Scientist: The target is a galectin from Clupeocephala, possibly a single domain of it: MVFTVKDMTFKAGQELTISGKPKSGCSLFSINIGHDADNIALHFNPRFNYKSDSNIIICNSNQGGWGQEQREHSFPFDQDESFKVVFTFNNDQFYIKLPNGTMLSFPNRFGDDGFKHIDVQGDVKVQGIKIK

The starting nanobody, numbered sequentially along its chain, is: QVQLQESGGGLVQAGGSLRLSCAASGTTFSIVRMGWYRQAPGKERELVAGITREGRPAYADSVKSRFTISRDNAKNTVYLQMNSLKPEDTAVYYCAADTNRFLPDIYWGQGTQVTVSS

Co-folded model of the target and the binder:
């Protein structure tokens, strides 16, 4: 499943809140922020079970190919449980507040201060998307 | 189900040029991006350049303006023209084919050595 947000720009200093609920049997899902489907500055990818990965968050970027993965072992997601994740960024870093309050950081490899592409992919019910 | 064959590596003096080629075979219709990564001794593999099926290129900052990626869709082949080579470009260069736009499901070539002497 792909849920794409149209006509919404996420600018540096704003907060993007994604609320959702992974479905029963969800293997993984992702929240993607960038310029378009081929230019993703942040790929935020919780994996319940995918290949050799179990209960791990993968962060990456994609511009002509996947960049260097960042792996995070804090995994405050459960199937059939609602979550809220908050994103913010500046020209240097993304900051990701996980449901348990843990704050992750990931480099803003594009260095841009605005992104017009936001999507949510995987077996997850999107419950809300808000920028403030 | 995708096989990749690199060619064109070798030894070159600083300031010189090389052209790498990567031919894809197998289920090539599923390829959404092709590109080049490199790995120097003791370092992690890093993206150098990539190109979508539609021909949109992207480059790492360290090679921008010096390297050019291009694609011949009829031959399922990508090329990396490497100009103004520096000793820091020394690495094994790997062709990669991405068959999934949303996950890193990447097929790799065996690699070709590029050595830039001063």
């Amino acid at each position: 499943m792909v849920f794409t947000v149209k006509d919404m720009t996420f600018k540096a200093g704003q907060e993007l809140t994604i609320s959702g609920k992974p479905k029963s049997g969800c293997s993984l899902f992702s929240i993607n922020i960038g310029h378009d489907a081929d230019n993703i500055a942040l790929h935020f990818n919780p994996r319940f079970n995918y290949k050799s990965d179990s209960n791990i968050i993968i962060c990456n970027s994609n511009q002509g190919g996947w960049g260097q993965e960042q792996r995070e072992h804090s995994f405050p997601f459960d199937q059939d449980e609602s979550f809220k994740v908050v994103f913010t960024f500046n020209n240097d870093q993304f900051y990701i507040k996980l449901p348990n309050g843990t704050m992750l950081s990931f480099p803003n490899r594009f260095g841009d201060d605005g992104f017009k592409h936001i999507d949510v992919q995987g077996d997850v019910k999107v419950q809300g998307i808000k920028i403030k | 189900q995708v096989q990749l064959q690199e060619s064109g590596g070798g030894l070159v003096q600083a300031g010189g040029s090389l052209r790498l080629s990567c031919a894809a075979s197998g289920t090539t219709f599923s390829i959404v991006r092709m590109g080049w990564y490199r790995q120097a001794p003791g370092k992690e593999r890093e993206l150098v350049a990539g190109i979508t099926r539609e021909g949109r290129p992207a480059y790492a900052d360290s090679v921008k303006s010096r390297f050019t990626i291009s694609r011949d869709n009829a031959k399922n082949t990508v090329y990396l023209q490497m100009n103004s080579l520096k000793p820091e470009d020394t690495a094994v260069y790997y062709c990669a084919a991405d068959t999934n736009r949303f996950l890193p499901d990447i097929y790799w070539g065996q690699g070709t050595q590029v050595t830039v002497s001063s």

Colleague: All structures and binding effects here come from computation, not experiment.

Scientist: What does G50->L + R56->K + N100->Y do to the nanobody?

Colleague: It ranks far worse than the starting design, our reference. Originally, G50 in CDR2 grazes the target's G64, nearby R56 forms a salt bridge with its D38, and N100 in CDR3 brushes its W66. The variant has no reliable modelled pose, so the damage can't be traced to one mutation.

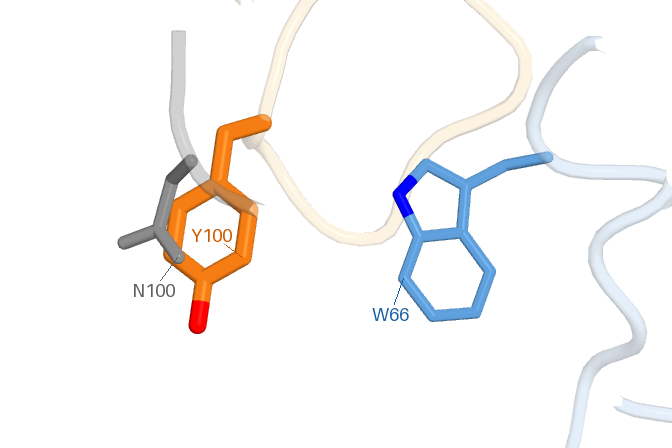
N100->Y near the target's W66, with the old side chain gray, the new one orange and target residues blue. Dashes in these pictures mark polar contacts in a single prediction; the discussion ignores those that don't recur across predictions.

Scientist: And R101->T alone?

Colleague: Predicted affinity decreases. R101 in CDR3 makes a salt bridge with the target's D38. Threonine, short and uncharged, only skims the target's A37 and W66, so the missing charge pair is the likely cost.

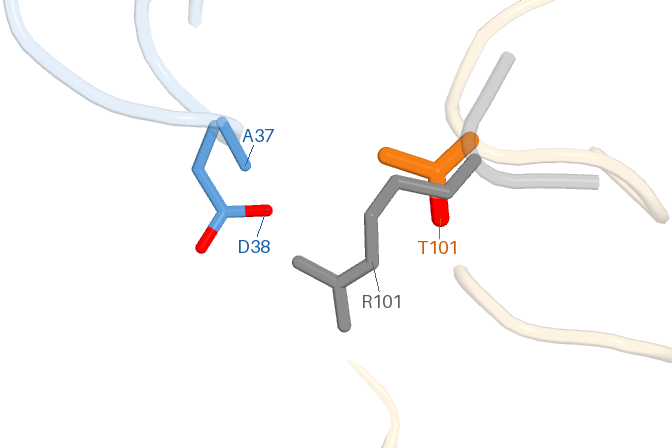
R101->T with the target's A37 and D38.

Scientist: How does A58->Y fare?

Colleague: Predicted affinity is essentially unchanged. Alanine at this CDR2 position rests against the target's Q63, and the larger tyrosine reaches G64 too. The binder's R33, in CDR1, gives up a salt bridge with the target's D38 while gaining a hydrogen bond to N62 and contact with G65. These changes may cancel out.

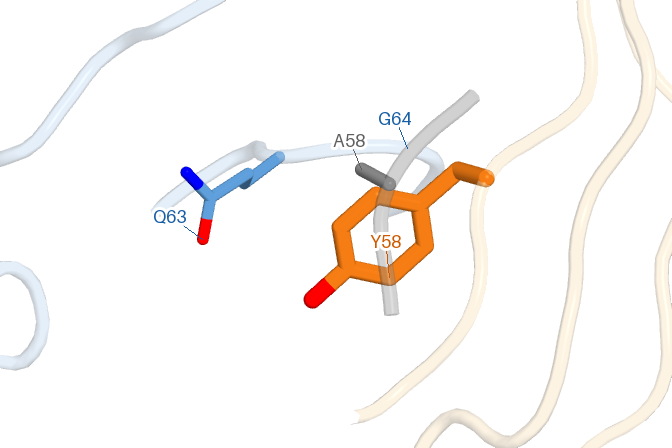
A58->Y with the target's Q63 and G64.

Scientist: What about D98->N?

Colleague: It ranks about level with the reference. D98 in CDR3 hydrogen-bonds to the target's W66, whereas the similarly sized but neutral asparagine only grazes it. The binder's A58 also loses contact with the target's Q63. Apparently neither interaction matters much in this design.

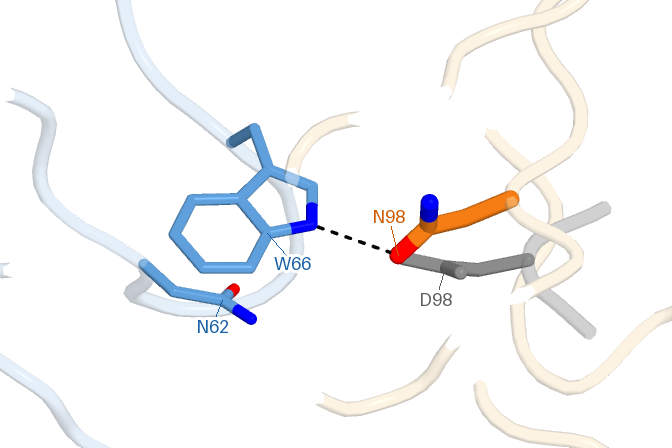
D98->N with the target's N62 and W66.

Scientist: What happens with A58->Y + F102->N + P104->F?

Colleague: This variant is predicted to bind more tightly and becomes the reference. In CDR3, P104 lay against the target's W66. Phenylalanine keeps that contact, reaches E69 and hydrogen-bonds through its backbone to R47. Position 102 trades close contact with the target's Q121 for light touches on H43, W66 and Q121.

Y58 again covers the target's Q63 and G64, and the binder's R33 again leaves D38 and meets G65. Since A58->Y alone was neutral, I suspect the CDR3 changes, perhaps the aromatic ring beside the tryptophan, but neither is isolated.

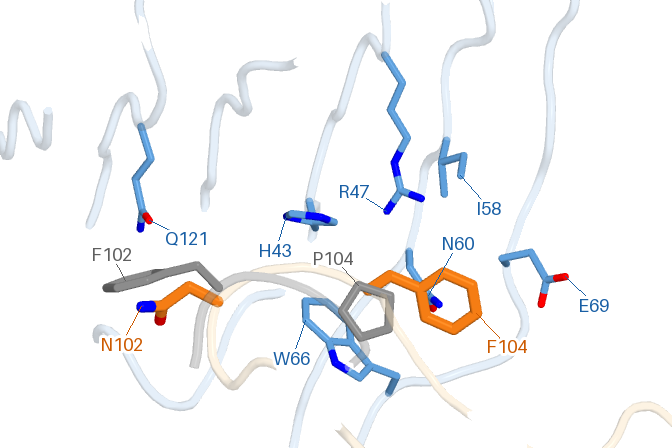
P104->F and F102->N with target residues including R47, W66, E69 and Q121.

Scientist: And F104->R from there?

Colleague: Predicted affinity is far lower. The phenylalanine sat against the target's W66 and E69, while arginine yields no dependable pose. Losing the ring and bringing a positive charge near the target's R47 could both be responsible.

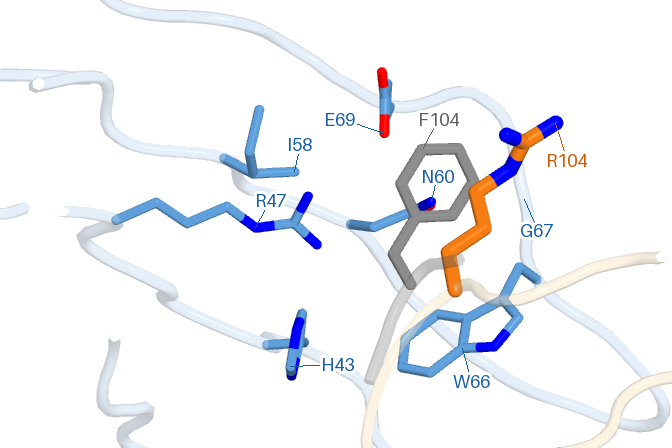
F104->R with target residues including R47, W66 and E69.

Scientist: How about R33->H + Y58->R + D98->N?

Colleague: The combination ranks much worse. In the reference, R33 hydrogen-bonds to the target's N62 and lies along G64 and G65, Y58 covers Q63 and G64, and D98 now only brushes W66. The variant's placement is too uncertain to give new contacts. D98->N was tolerated earlier, which casts suspicion on the other mutations without separating them.

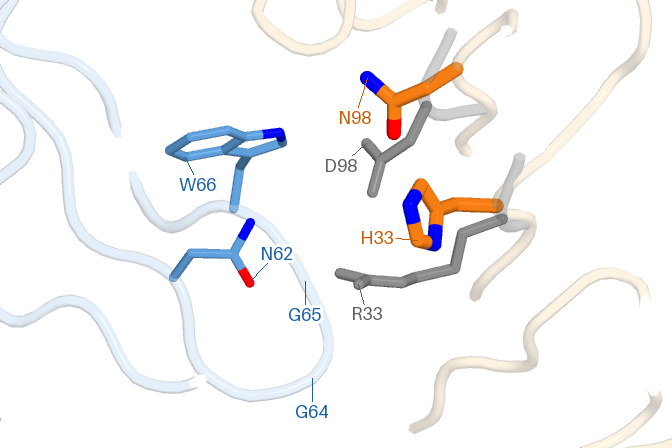
R33->H and D98->N, laid onto the earlier design's pose, with the target's N62, G64, G65 and W66.

Scientist: What does I106->M give?

Colleague: Predicted affinity increases, and this is the new reference. I106 in CDR3 touched the target's W66 at the start but had no steady contact in the latest reference. Methionine settles against that ring, plausibly because its unbranched, flexible side chain reaches further, and sulfur interacts well with aromatics.

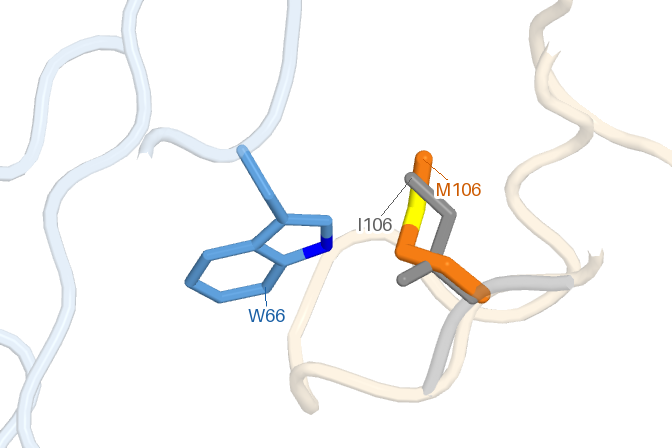
I106->M with the target's W66.

Scientist: And L103->N?

Colleague: It is predicted to bind more weakly. L103 in CDR3 nestles against the target's L28 and Y50, and asparagine keeps only L28. The binder's R101 regains its salt bridge with the target's D38, but that seems not to offset putting a polar group on a hydrophobic patch.

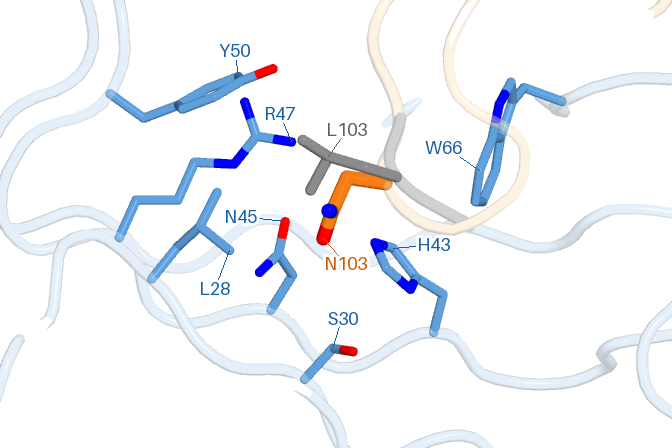
L103->N with target residues including L28 and Y50.

Scientist: What about L103->R?

Colleague: Predicted affinity decreases sharply. Arginine leaves the target's L28 and Y50 to hydrogen-bond with the backbone of A37, and the binder shifts. Its F104 moves from the target's W66 and E69 to L28, while its R33 loses G65 and bonds to the backbone of D38. The new hydrogen bonds appear a poor exchange for the lost packing.

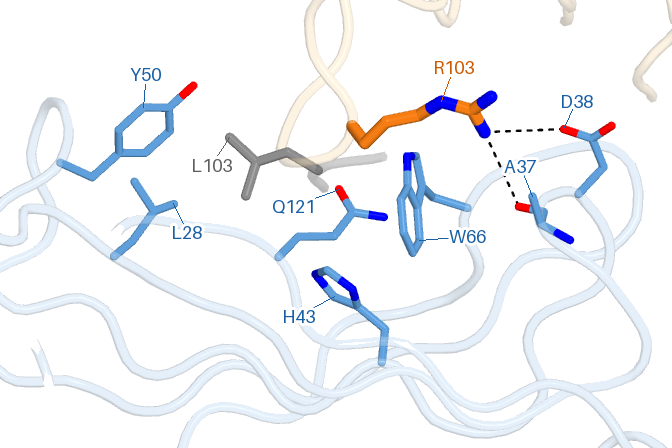
L103->R with target residues including L28, A37, D38 and Y50.

Scientist: How does G50->S do?

Colleague: It ranks better and takes over as the reference. Glycine only skimmed the target's G64, while serine hydrogen-bonds to that residue's backbone. A target glycine leaves its backbone accessible, which probably suits a small hydroxyl-bearing partner.

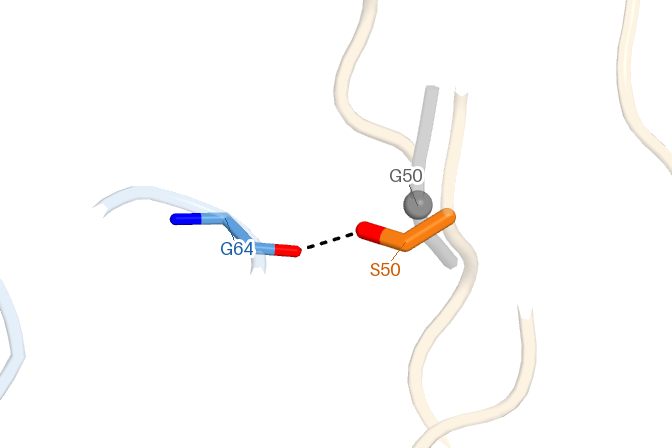
G50->S with the target's G64.

Scientist: And R33->D + S50->L + L103->I?

Colleague: Predicted affinity is much lower, with no trustworthy pose. In the reference, R33 and S50 both hydrogen-bond to the backbone of the target's G64, R33 also bonds to N62, and L103 meets L28 and Y50. Neither aspartate nor leucine is a good substitute hydrogen-bond donor, which may explain it. The isoleucine can't be judged separately.

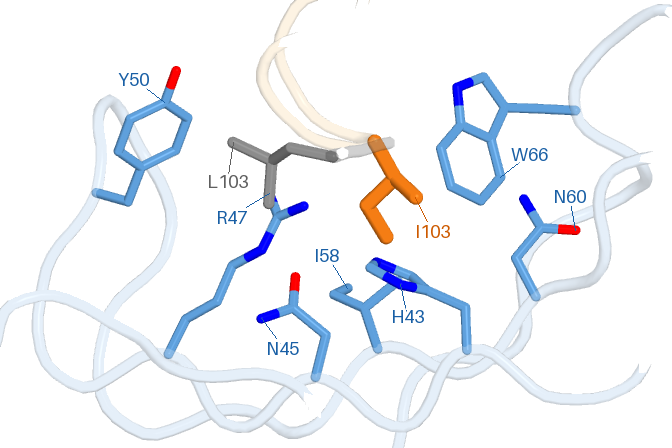
L103->I, laid onto the earlier design's pose, with target residues including R47, Y50 and W66.

Scientist: What comes of D98->Q + N102->I + F104->P?

Colleague: The variant is predicted to bind far more weakly. D98 hydrogen-bonds to the target's W66 in this reference, but glutamine only brushes N62, G65 and W66. Isoleucine contacts the target's Q121, as N102 now does. Proline keeps W66 but loses phenylalanine's contact with E69 and backbone bond to R47.

The binder's R33 also loses the target's N62, though R101 pairs with D38 again. The result fits an important role for F104 without proving it.

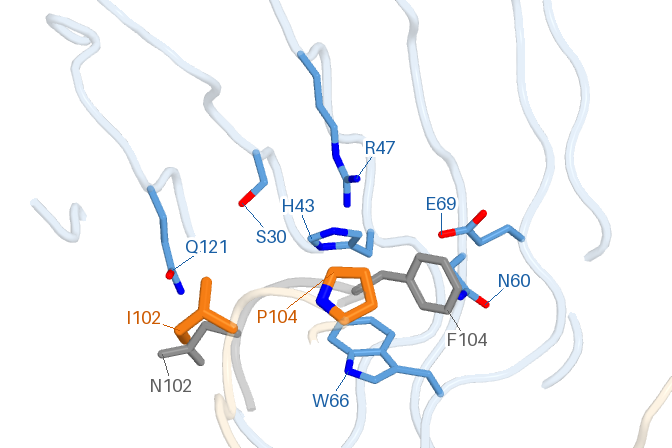
F104->P and N102->I with target residues including R47, W66, E69 and Q121.

Scientist: And R33->N + N102->I + F104->P?

Colleague: That ranks far worse too, and no pose is reliable. It replaces R33 along the target's N62, G64 and G65, N102 beside Q121, and F104 against W66 and E69. The shared CDR3 mutations may explain both results, so the effect of shortening R33 stays uncertain.

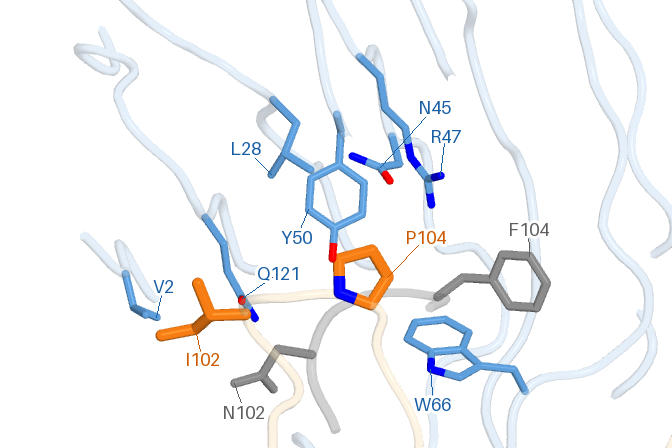
F104->P and N102->I with target residues including R47, Y50, W66 and Q121.

Scientist: What does L103->P do?

Colleague: Predicted affinity decreases steeply. Proline abandons the target's L28 and Y50, only grazing W66 and Q121, and the binder repositions. Its F104 leaves the target's W66 for L28 and H43, D98 loses its bond to W66, and N102 loses Q121. Framework E44 gains a hydrogen bond to the target's Q68. Proline's short, rigid ring probably can't supply leucine's reach or loop shape.

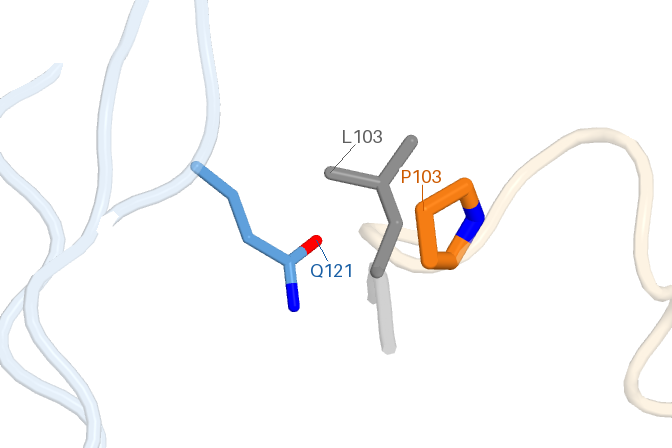
L103->P, with the old binder laid onto the new pose, near the target's Q121.

Scientist: And L103->K?

Colleague: Predicted affinity is lower. Lysine still lies against the target's L28 and Y50, and the binder's F104 even adds contact with the target's I58, so the contacts don't explain the loss. Placing a charge on a hydrophobic patch may be the cost.

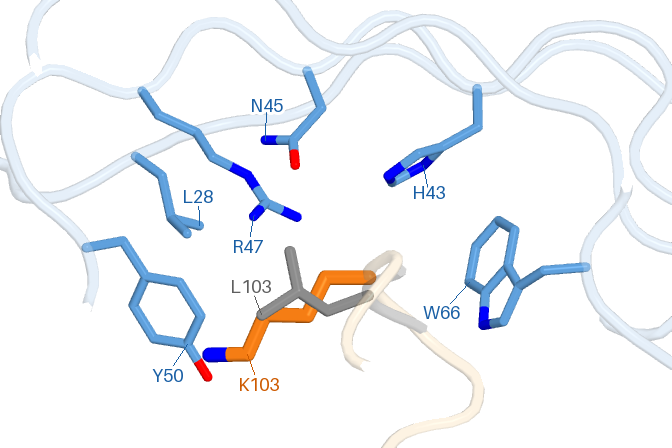
L103->K with target residues including L28, R47 and Y50.

Scientist: How does S50->N turn out?

Colleague: It ranks far worse. Asparagine preserves serine's hydrogen bond to the backbone of the target's G64 and presses against that residue as well. No lost contact accounts for this, though the larger side chain may crowd a tight space.

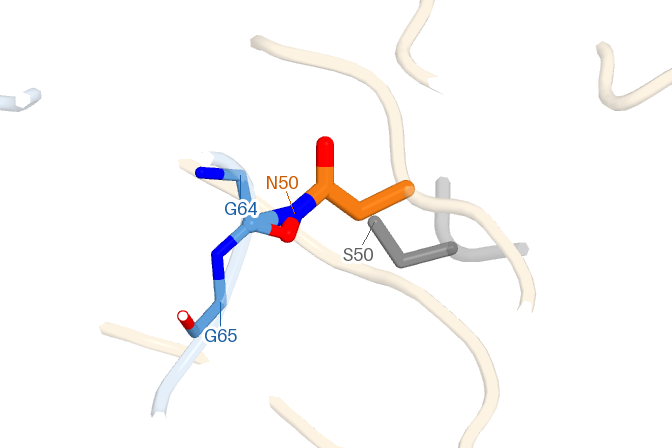
S50->N with the target's G64 and G65.

Scientist: Which design comes out best overall?

Colleague: The one carrying G50->S + A58->Y + F102->N + P104->F + I106->M. It is predicted to bind far more tightly than the start, with a confidently modelled interface. Its sequence is: QVQLQESGGGLVQAGGSLRLSCAASGTTFSIVRMGWYRQAPGKERELVASITREGRPYYADSVKSRFTISRDNAKNTVYLQMNSLKPEDTAVYYCAADTNRNLFDMYWGQGTQVTVSS

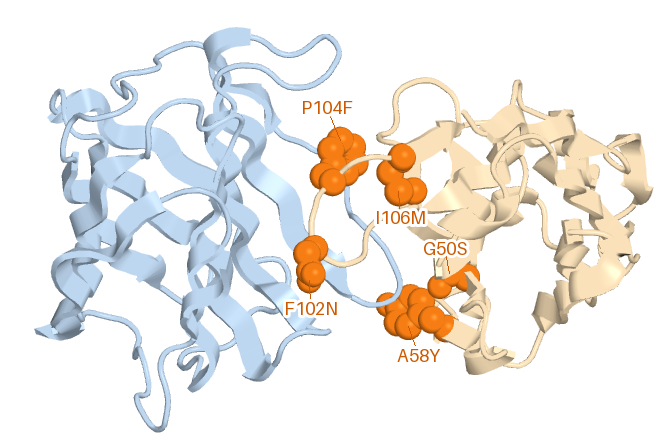
The final complex, with the target pale blue, the binder pale orange and side chains that differ from the start as orange spheres.

Scientist: So what does this target want from a binder?

Colleague: The predictions favor surrounding the target's W66 with nonpolar side chains, here the binder's F104 and M106. D98 and the framework's Y37 add hydrogen bonds to that residue, although asparagine at 98 was tolerated early on. The target's L28 and Y50 favor leucine at binder position 103, where asparagine, lysine, arginine and proline all rank worse.

Along the target's Q63, G64 and G65, the predictions favor a small hydrogen-bond donor, serine, at binder position 50, flanked by R33, Y58 and framework L47. R33 was only changed alongside other residues, and Y58 was neutral alone, so their value is less certain. The same caution applies to N102 beside the target's Q121 and to D105, which pairs with the target's K51 and was never varied. R101 mattered at the start, but salt bridges to the target's D38 are absent from the final interface.

The predictions argue against positive charge at binder positions 103 and 104, against extra bulk at 50, and against trading the packing around the target's W66, L28 and Y50 for new polar contacts.